# Fitting a minibinder to an IrrE N-terminal-like domain

How can a small protein grip a surface where oily helical side chains lie among charged loops and an exposed strand? Burying nonpolar groups is favorable, but every polar group taken out of water needs a new partner. This is the problem that the target, an IrrE N-terminal-like domain-containing protein, poses for a 90-residue minibinder.

Target sequence: MKHGHATASTYHPWRMLRTDWAHVELEHTDDIPCGRLADTNGIDHIRMRRRLYQVERRCALAHELIHLERGNTGECSPALQAEASREAARWLIPWEQLLAAVRWSRGESELADELWVTVPILRARTGALRAVELMEIAFAVHDAHYIMPGDE

Starting binder: MSSRRERAKRLVEEALDFLLELLRRILGPGIEKAERELREIIDEMFEDEDATARYVERFRRTEDGEEELIELDLEVRFSNGSVLVFSAKK

Backbone model:
């Protein structure tokens, strides 16, 4: 099982690396700026910190693949990093999976675990929600309660 | 417009406060932008239409003797025929 989780997900960053980005070298090293889990030159090289949890590797790879897809070479601004996180989060957390997971989660940590993402990636997803999406989530998490019948 | 509309709008705002508190617990603190956008949409719904509300609350006594809202059901019927329903349980 390549995903590591049983939930239905079509997005697979490791498969993309082996196929669409087969020319890209992945180096495992701790020689990365403090506070970062991975980086890329935006062309053909990704560095990833050693001894990461699988979920951290999954999210970090997805983020760096966005930089590769967009051709972001050189040092990226905080805004560009935030945009990459938002895009990675949209791929890692499809809308239907978010809707399904919110019904069973009691908090942010549990929701991130159910979706197999880190909390920072979850926050990139939820921070980009629109009002209509928030209302749809609200309907998904309601318990069934008495609602005034029909035309009463 | 009318006191019915003002009452219905106030009840919607109260229901939103309850619901959004529940949603922040599940989704985390970052949904503020979506919350603000939602309140703007609600304001717009009430600007164009009269409305009536049916509203049920259930409370539970806390350990220090105060009442805590634990359940809310709200139905708002607008003059254009639209219906807005909130149902939430803590």
């Amino acid at each position: 099982m390549k995903h590591g989780h049983a939930t239905a997900s079509t997005y697979h960053p490791w498969r993309m690396l082996r196929t669409d980005w087969a020319h890209v070298e992945l180096e495992h090293t701790d020689d990365i700026p403090c506070g970062r889990l991975a980086d890329t030159n935006g062309i053909d090289h990704i560095r990833m910190r050693r001894r990461l949890y699988q979920v951290e590797r999954r999210c970090a790879l997805a983020h760096e693949l966005i930089h590769l897809e967009r051709g972001n070479t050189g040092e990226c601004s905080p805004a560009l990093q935030a945009e990459a996180s938002r895009e990675a989060a949209r791929w890692l957390i499809p809308w239907e999976q978010l809707l399904a997971a919110v019904r069973w989660s009691r908090g942010e940590s549990e929701l991130a675990d159910e979706l197999w993402v880190t909390v920072p990636i979850l926050r990139a997803r939820t921070g980009a929600l629109r009002a209509v999406e928030l209302m749809e989530i609200a309907f998904a998490v309601h318990d069934a309660h008495y609602i005034m019948p029909g035309d009463e | 417009m009318s006191s019915r509309r003002e009452r219905a709008k106030r009840l919607v705002e109260e229901a939103l406060d309850f619901l959004l508190e529940l949603l922040r617990r599940i989704l985390g603190p970052g949904i503020e932008k979506a919350e603000r956008e939602l309140r703007e949409i609600i304001d717009e719904m009430f600007e164009d239409e009269d409305a009536t509300a049916r509203y049920v609350e259930r409370f539970r006594r806390t350990e220090d003797g105060e009442e805590e809202l634990i359940e809310l059901d709200l139905e708002v019927r607008f003059s254009n025929g639209s219906v807005l329903v909130f149902s939430a349980k803590k």

All structures and outcomes here are computed predictions, and none is confirmed by experiment. Edits are always to the binder, and residues numbered above 100 belong to the target.

## Trial 1

Binder Leu23, in helix 1, rests on target Leu134, Ala138 and Val141. Glu37, in helix 2, forms a salt bridge with Arg130 and a hydrogen bond to the Ala131 backbone. Strand residues Arg54 and Arg77 make no lasting contact. Is binding predicted to improve with p.Leu23His, p.Glu37Leu, p.Arg54Thr and p.Arg77Asn?

No, it is predicted to be far worse, and no reliable bound arrangement emerges. A polar ring on an oily patch and the removal of a charge pair are both plausible causes.

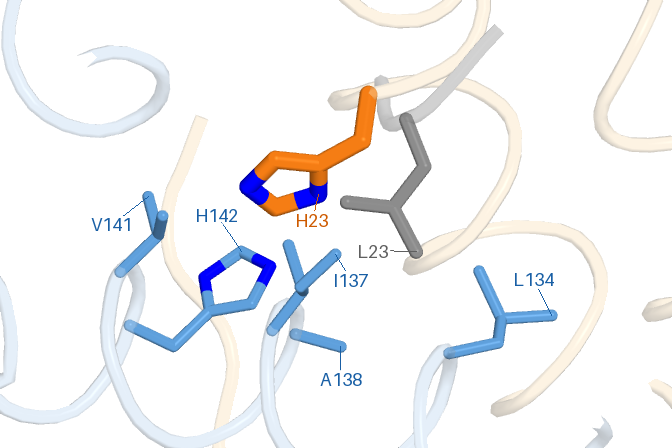
The p.Leu23His edit, old side chain gray and new orange, with target Leu134, Ala138 and Val141 in blue. Each close-up shows one of several predicted models, with close polar atoms joined by dashes; the text counts only contacts that most of the models share.

## Trial 2

Leu23 shares target Leu134 with helix 2 residue Ala34, which also meets Leu129 and Arg130. Loop residue Gly28 grazes Glu108, and Ile41 grazes Ala131. Is predicted binding increased, decreased or unchanged by p.Leu23Ile, p.Gly28Ile, p.Ala34Phe and p.Ile41Leu?

Greatly decreased. The binder cannot be placed with confidence. Phenylalanine may overfill the space that alanine occupies, and replacing glycine may strain the loop.

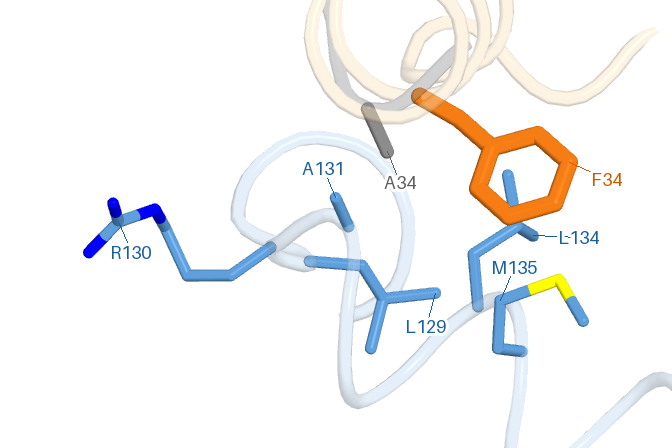
The p.Ala34Phe edit, laid onto the earlier pose, near target Leu129, Arg130 and Leu134.

## Trial 3

Near the end of helix 1, Ile26 contacts target Val102 and Val141 and shares a backbone hydrogen bond with Glu108. Ser87, in strand 3, skims His142, Asp143 and His145. How would p.Ile26Leu and p.Ser87His change the interaction?

They are predicted to strengthen it, and both are carried forward. Leu26 nestles among Val102, Ser105, Gly107 and Leu111, while His87 meets Asp143. Target Thr126 gains a hydrogen bond with the Leu27 backbone and contact with Ile31. Leucine branches farther from the backbone than isoleucine and may seat this helix end better, though neither edit is tested alone.

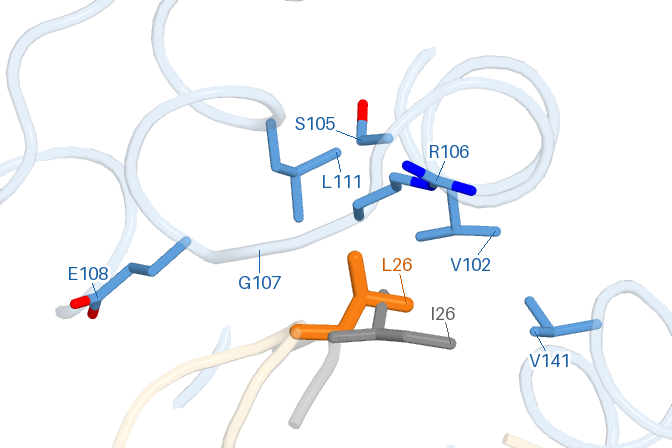
The p.Ile26Leu edit with target Val102, Ser105, Gly107 and Leu111.

## Trial 4

In the best design so far, Leu23 contacts target Leu134 and Ala138, and loop residue Ile31 contacts Thr126. In strand 3, Phe86 brushes Met135 and Ala144, and Ala88 meets His142. Is the variant with p.Leu23Phe, p.Ile31Val, p.Phe86Leu and p.Ala88Thr a stronger predicted binder?

No, it is predicted to be much weaker. Phe23 adds Ile137, Val31 and Thr88 keep their partners, and Leu86 grazes Phe139. However, Glu37 loses both polar links and Leu22 leaves His142. The ring at position 23 may wedge the helices away from the target.

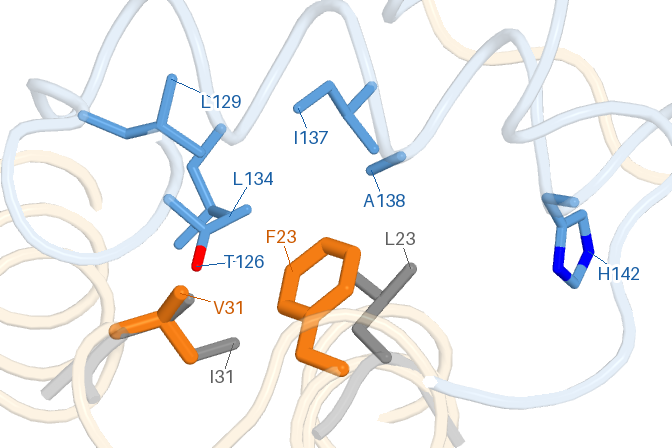
The p.Leu23Phe and p.Ile31Val edits with target Thr126, Leu134, Ile137 and Ala138.

## Trial 5

In strand 3, Ser82 hydrogen-bonds to target Tyr146, and Val83 pairs backbones with Ile147. Leu20 in helix 1 only brushes Leu134, and Leu72 in strand 2 has no steady partner. Is binding expected to improve with p.Leu20Phe, p.Leu72Ala, p.Ser82Ala and p.Val83Arg?

No, the prediction is worse. Phe20 reaches Leu134 and Ala72 meets Pro149, but the binder shifts. Positions 82 and 83 disengage, Leu84 leaves Tyr146, and Leu19 and Leu22 leave His142. Losing the serine hydroxyl may help loosen the strand.

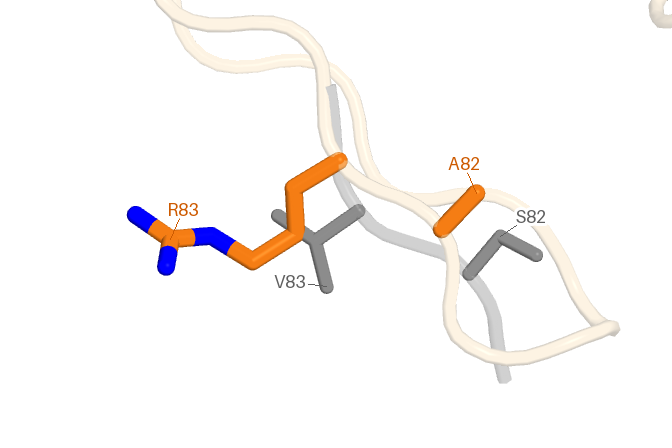
The p.Val83Arg and p.Ser82Ala edits, with the old binder laid onto the new pose and no target residue near enough to draw.

## Trial 6

Leu19, in helix 1, lies against target Ala138 and His142. Leu26 occupies the pocket by Val102 and Leu111, and loop residue Gly30 skims Thr126 and Gly127. Do p.Leu19Trp, p.Leu26Met and p.Gly30Ala leave modelled binding increased, decreased or unchanged?

Decreased. Trp19 adds Phe139 and Ala144, and Ala30 meets Arg123 and Thr126. Yet Met26 touches only Val102 and Val141, and the backbone bonds from Arg25 to Glu108 and Leu27 to Thr126 disappear. The added contact apparently cannot make up for an unseated helix end.

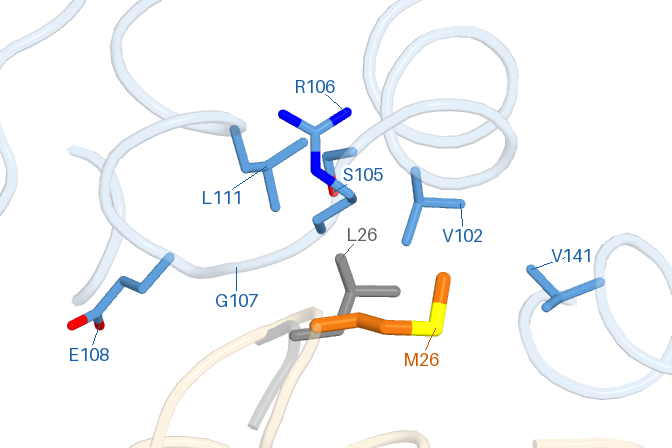
The p.Leu26Met edit with target Val102, Leu111 and Val141.

## Trial 7

Leu38, in helix 2, leans on target Met135, while Gly81 in strand 3 grazes Pro149. How would p.Leu38Phe and p.Gly81Val alter the interaction?

They are predicted to weaken it greatly. Phe38 spreads over Leu134, Met135 and Ala138, and Val81 finds no partner. The binder moves, pulling Leu19 and Leu22 off His142 and Ala34 off Arg130 despite gains elsewhere. The ring may be too bulky for the original fit.

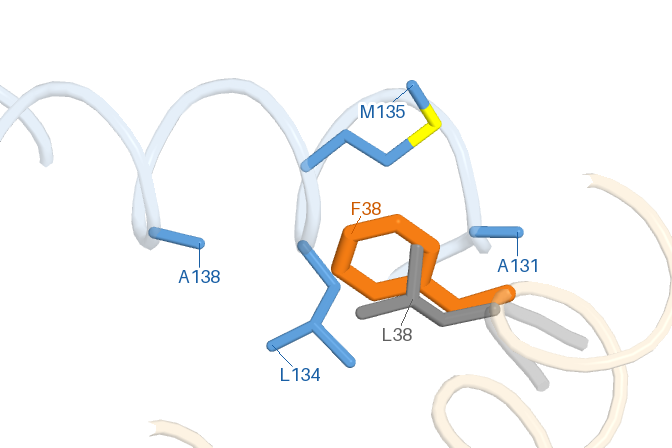
The p.Leu38Phe edit with target Ala131, Leu134, Met135 and Ala138.

## Trial 8

Leu27, at the end of helix 1, sits against target Thr126 and Ile137, its backbone bonded to Thr126. Ala34 meets Leu129, Arg130 and Leu134. Do p.Leu27Gln and p.Ala34Val make a stronger predicted binder?

No, a far weaker one, with no dependable placement on the target. Glutamine probably buries an unsatisfied amide where leucine supplies hydrocarbon, and valine may crowd the snug site at position 34.

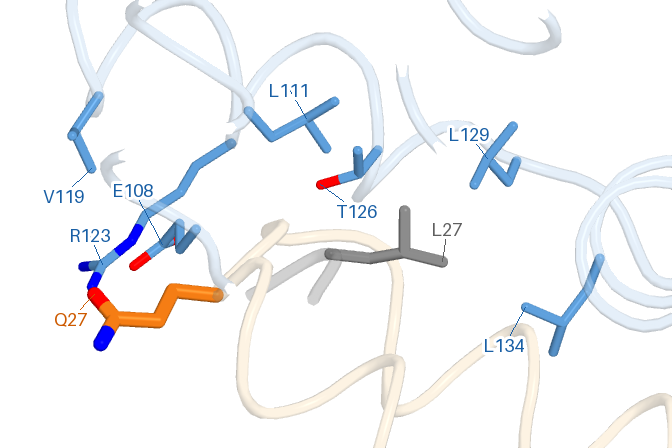
The p.Leu27Gln edit, laid onto the earlier pose, near target Leu111, Thr126 and Leu129.

## Trial 9

Leu26 contacts target Val102, Ser105, Gly107 and Leu111. In helix 2, Lys33 lies near the similarly charged Arg130, and Ile41 brushes Ala131. Does modelled binding improve with p.Leu26Val, p.Lys33Asp and p.Ile41Trp?

No, it worsens. Val26 trades Gly107 for Arg106, and neither Asp33 nor Trp41 engages, so reversing the charge yields no salt bridge. Helix 1 gains some contacts, but Leu19 loses Ala138 and Leu23 loses Leu134. The shorter valine may fill the pocket less well and change how the helix lies.

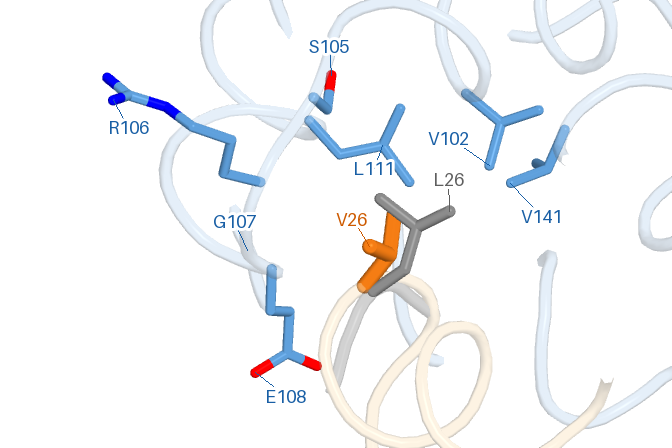
The p.Leu26Val edit with target Val102, Ser105, Arg106 and Leu111.

## Trial 10

Leu27 rests on target Thr126 and Ile137, and the backbone of Lys89, in strand 3, hydrogen-bonds to His142. Is expected binding increased, decreased or unchanged with p.Leu27Asn and p.Lys89Glu?

Sharply decreased, and no trustworthy complex emerges. This second amide at position 27 again suggests a need for a nonpolar side chain, although Glu89 could also be repelled by target Asp143.

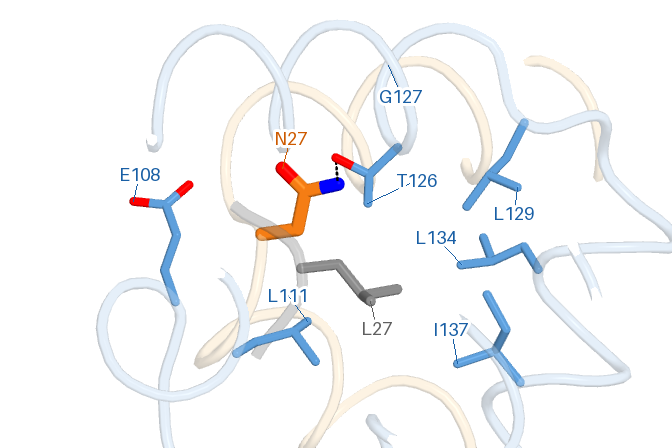
The p.Leu27Asn edit with target Thr126, Leu129 and Ile137.

## Trial 11

Glu37 pairs with target Arg130 and bonds to the Ala131 backbone, while Phe86 lightly touches Met135 and Ala144. What would p.Glu37Arg and p.Phe86Tyr do to the interaction?

They are predicted to weaken it. Arg37 rests on Ala131 without either polar link, Tyr86 meets His142 and Ala144, and Leu19 loses Ala138. The likely cost is the carboxylate, which can both attract arginine and accept a backbone hydrogen bond.

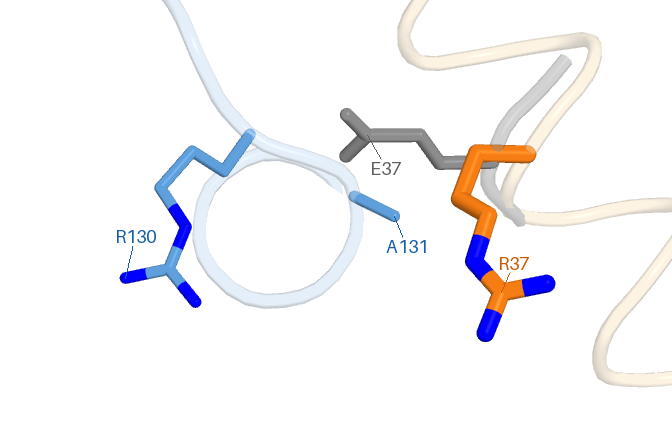
The p.Glu37Arg edit with target Arg130 and Ala131.

## Trial 12

Gly30 skims target Thr126 and Gly127, Leu38 contacts Met135, and Leu84 in strand 3 lies against Tyr146. Is the variant with p.Gly30Asn, p.Leu38Ile and p.Leu84Gly expected to bind more strongly?

No, far more weakly. Ile38 adds Ala131 and Leu134, but Asn30 and Gly84 make only glancing contact. Val83 loses its backbone bond to Ile147, and Ala34 leaves Arg130. Glycine removes the side chain covering Tyr146 and probably makes the strand too flexible to pair well.

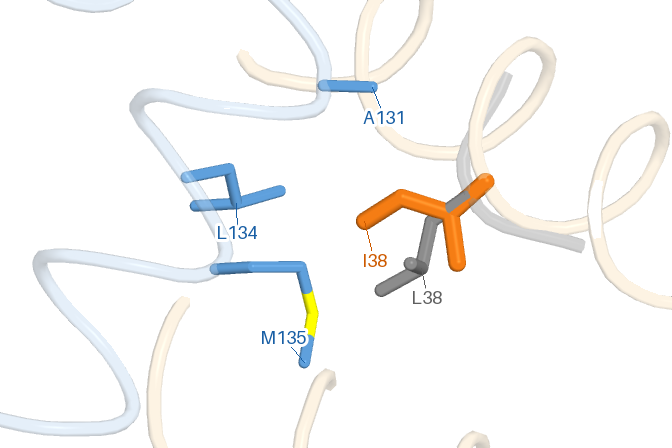
The p.Leu38Ile edit with target Ala131, Leu134 and Met135.

## Trial 13

Leu26 fills the pocket beside target Val102 and Leu111, and Gly28 grazes Glu108. Is predicted binding better with p.Leu26Arg and p.Gly28Ile?

No, much worse. Arg26 gives up the pocket and hydrogen-bonds to the Arg103 backbone, while Ile28 meets Val102 and Thr126. Pro29 gains a backbone bond to Thr126, but Arg25 and Leu27 lose theirs to the target. The turn seems to rearrange to avoid burying a charge.

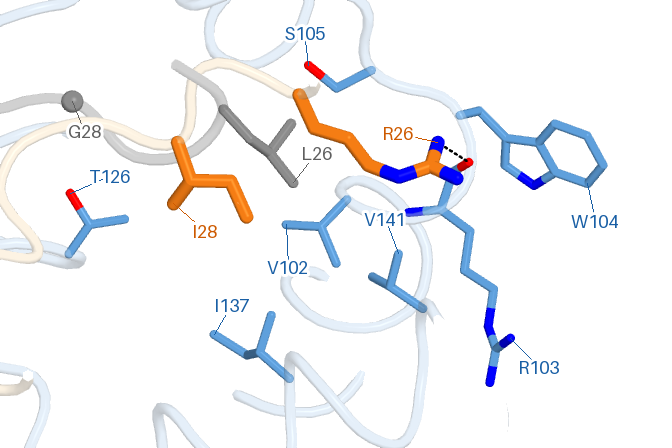
The p.Leu26Arg and p.Gly28Ile edits with target Val102, Arg103 and Thr126.

## Trial 14

One helical turn apart, Leu23 covers target Leu134 and Ala138, and Leu27 covers Thr126 and Ile137. Would p.Leu23Tyr and p.Leu27Ala increase computed binding, decrease it or leave it unchanged?

They would decrease it greatly, leaving the binder's position uncertain. Tyrosine may crowd one site while alanine leaves a cavity at the next, so the changes in volume need not cancel.

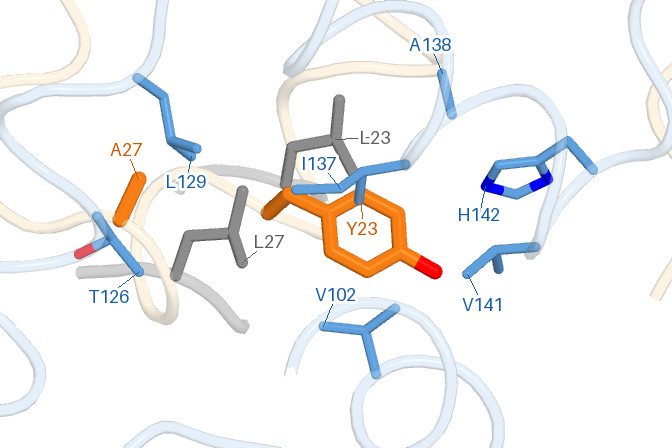
The p.Leu27Ala and p.Leu23Tyr edits with target Thr126, Ile137 and Ala138.

## Trial 15

Arg25 in helix 1 and Val83 and Val85 in strand 3 make backbone-to-backbone hydrogen bonds with target Glu108, Ile147 and His145, respectively. Both valines also lean on their partners, while loop residue Glu63 has none. How would p.Arg25Glu, p.Glu63Ser, p.Val83Arg and p.Val85Asp affect the interaction?

They are predicted to strengthen it, and all four join the best design so far. All three backbone bonds survive, Asp85 still leans on His145, and Ser63 stays free. Leu38 and Ile41 now reach Tyr146, and Met45 reaches Met148. Bonds made by the backbone can tolerate new side chains, but the local contacts do not explain these gains in helix 2. Arg83 also appears in trial 5, so it does not by itself prevent strand pairing.

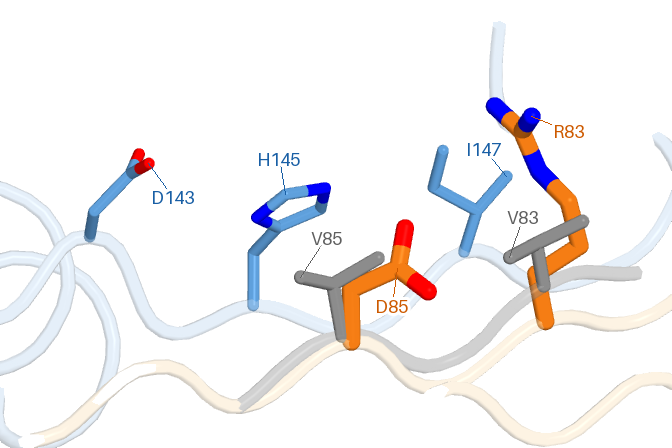
The p.Val85Asp and p.Val83Arg edits with target Asp143, His145 and Ile147.

## Trial 16

Leu20 brushes target Leu134, Leu38 contacts Met135 and Tyr146, and Phe86 now rests on Ala144. Do p.Leu20Phe, p.Leu38Val and p.Phe86Ile give a stronger predicted binder?

Yes, stronger, and all three are kept. Phe20 settles on Leu134, Val38 meets Ala131 and Met135, and Ile86 only skims Asp143 and Ala144. Leu19 gains Ala144, Leu23 gains His142 and Ile42 gains Tyr146. Smaller residues at 38 and 86 may make room for the ring at 20, which would fit its poorer showing without them in trial 5.

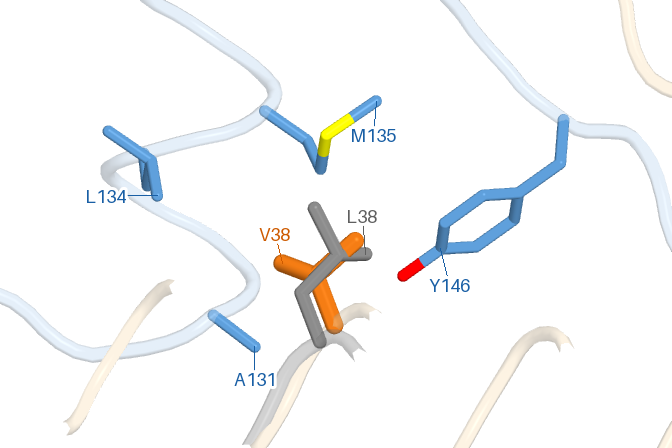
The p.Leu38Val edit with target Ala131, Leu134, Met135 and Tyr146.

## Trial 17

Leu19 contacts target Ala138, His142 and Ala144. Along strand 3, Ser82 skims Ile147 through Pro149, His87 brushes His142 and Asp143, and the Lys89 backbone bonds to His142. Is modelled binding better with p.Leu19Phe, p.Ser82Ile, p.His87Phe and p.Lys89Pro?

No, far worse. The binder shifts, Phe19 keeps only Ala138, and Ile82 and Pro89 disengage. Phe87 meets His142, but Leu22 and Leu23 lose it, and Ile41 leaves Tyr146. Proline, which lacks a backbone NH, and the two new rings may together disrupt the fit around His142.

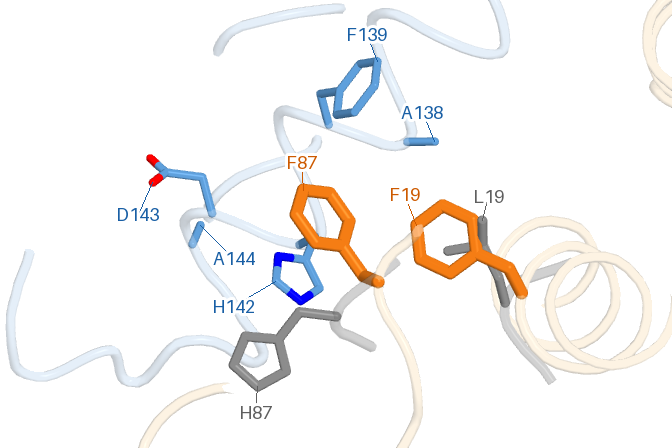
The p.Leu19Phe and p.His87Phe edits with target Ala138, His142 and Ala144.

## Trial 18

In the loop after helix 1, Gly28 grazes target Glu108 and Pro29 rests on Arg123. Is predicted binding increased, decreased or unchanged by p.Gly28Lys and p.Pro29Trp?

Greatly decreased. Lys28 touches Glu108 without forming a salt bridge. Trp29 keeps Arg123 and bonds through its backbone to Thr126, which loses its bond to Leu27 and its contact with Ile31. Glycine and proline probably shape a turn that the larger residues distort.

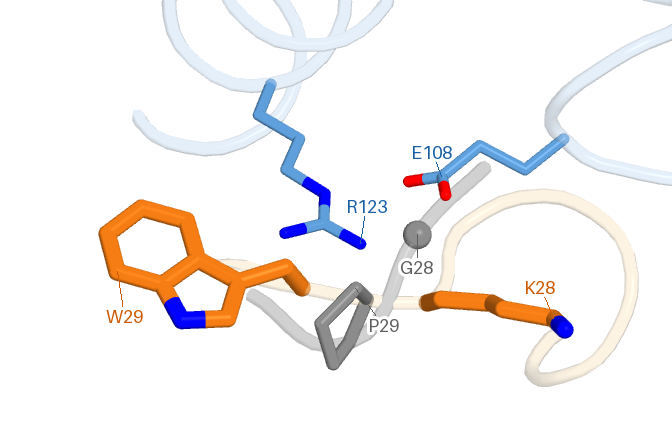
The p.Pro29Trp and p.Gly28Lys edits with target Glu108 and Arg123.

## What this target wants from a binder

The best design overall comes from trial 16 and also carries the edits of trials 3 and 15. It is predicted to bind far better than the starting design.

Final binder: MSSRRERAKRLVEEALDFLFELLRELLGPGIEKAEREVREIIDEMFEDEDATARYVERFRRTSDGEEELIELDLEVRFSNGSRLDIHAKK

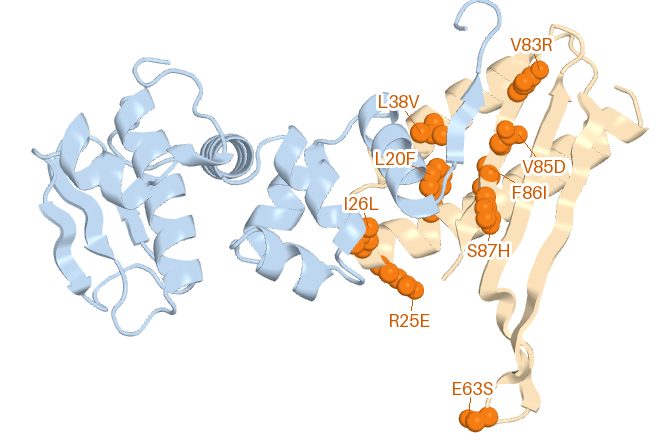
The final complex, target pale blue and binder pale orange, with side chains that differ from the start as orange spheres.

The predictions favor a nonpolar face on binder helix 1, with leucines at 19, 22, 23 and 27 along the target surface from Thr126 to Ala144, Leu26 in the pocket by Val102 and Leu111, and Phe20 on Leu134. On helix 2, they favor small Ala34, compact Val38 and acidic Glu37 facing Arg130, with Ile41, Ile42 and Met45 joining strand residue Leu84 around Tyr146. Positions 25, 83 and 85 bond through their backbones and tolerate charge.

The predictions disfavor polar or charged residues at 23, 26 and 27, aromatic rings at 19, 23, 34 and 38, loss of the acid at 37, replacement of the loop's glycines or proline, and strand-disrupting residues such as Gly84 or Pro89. Because every trial combines edits, each preference remains an inference. Together they point to side chains that fill the nonpolar sites while leaving the backbone hydrogen bonds intact.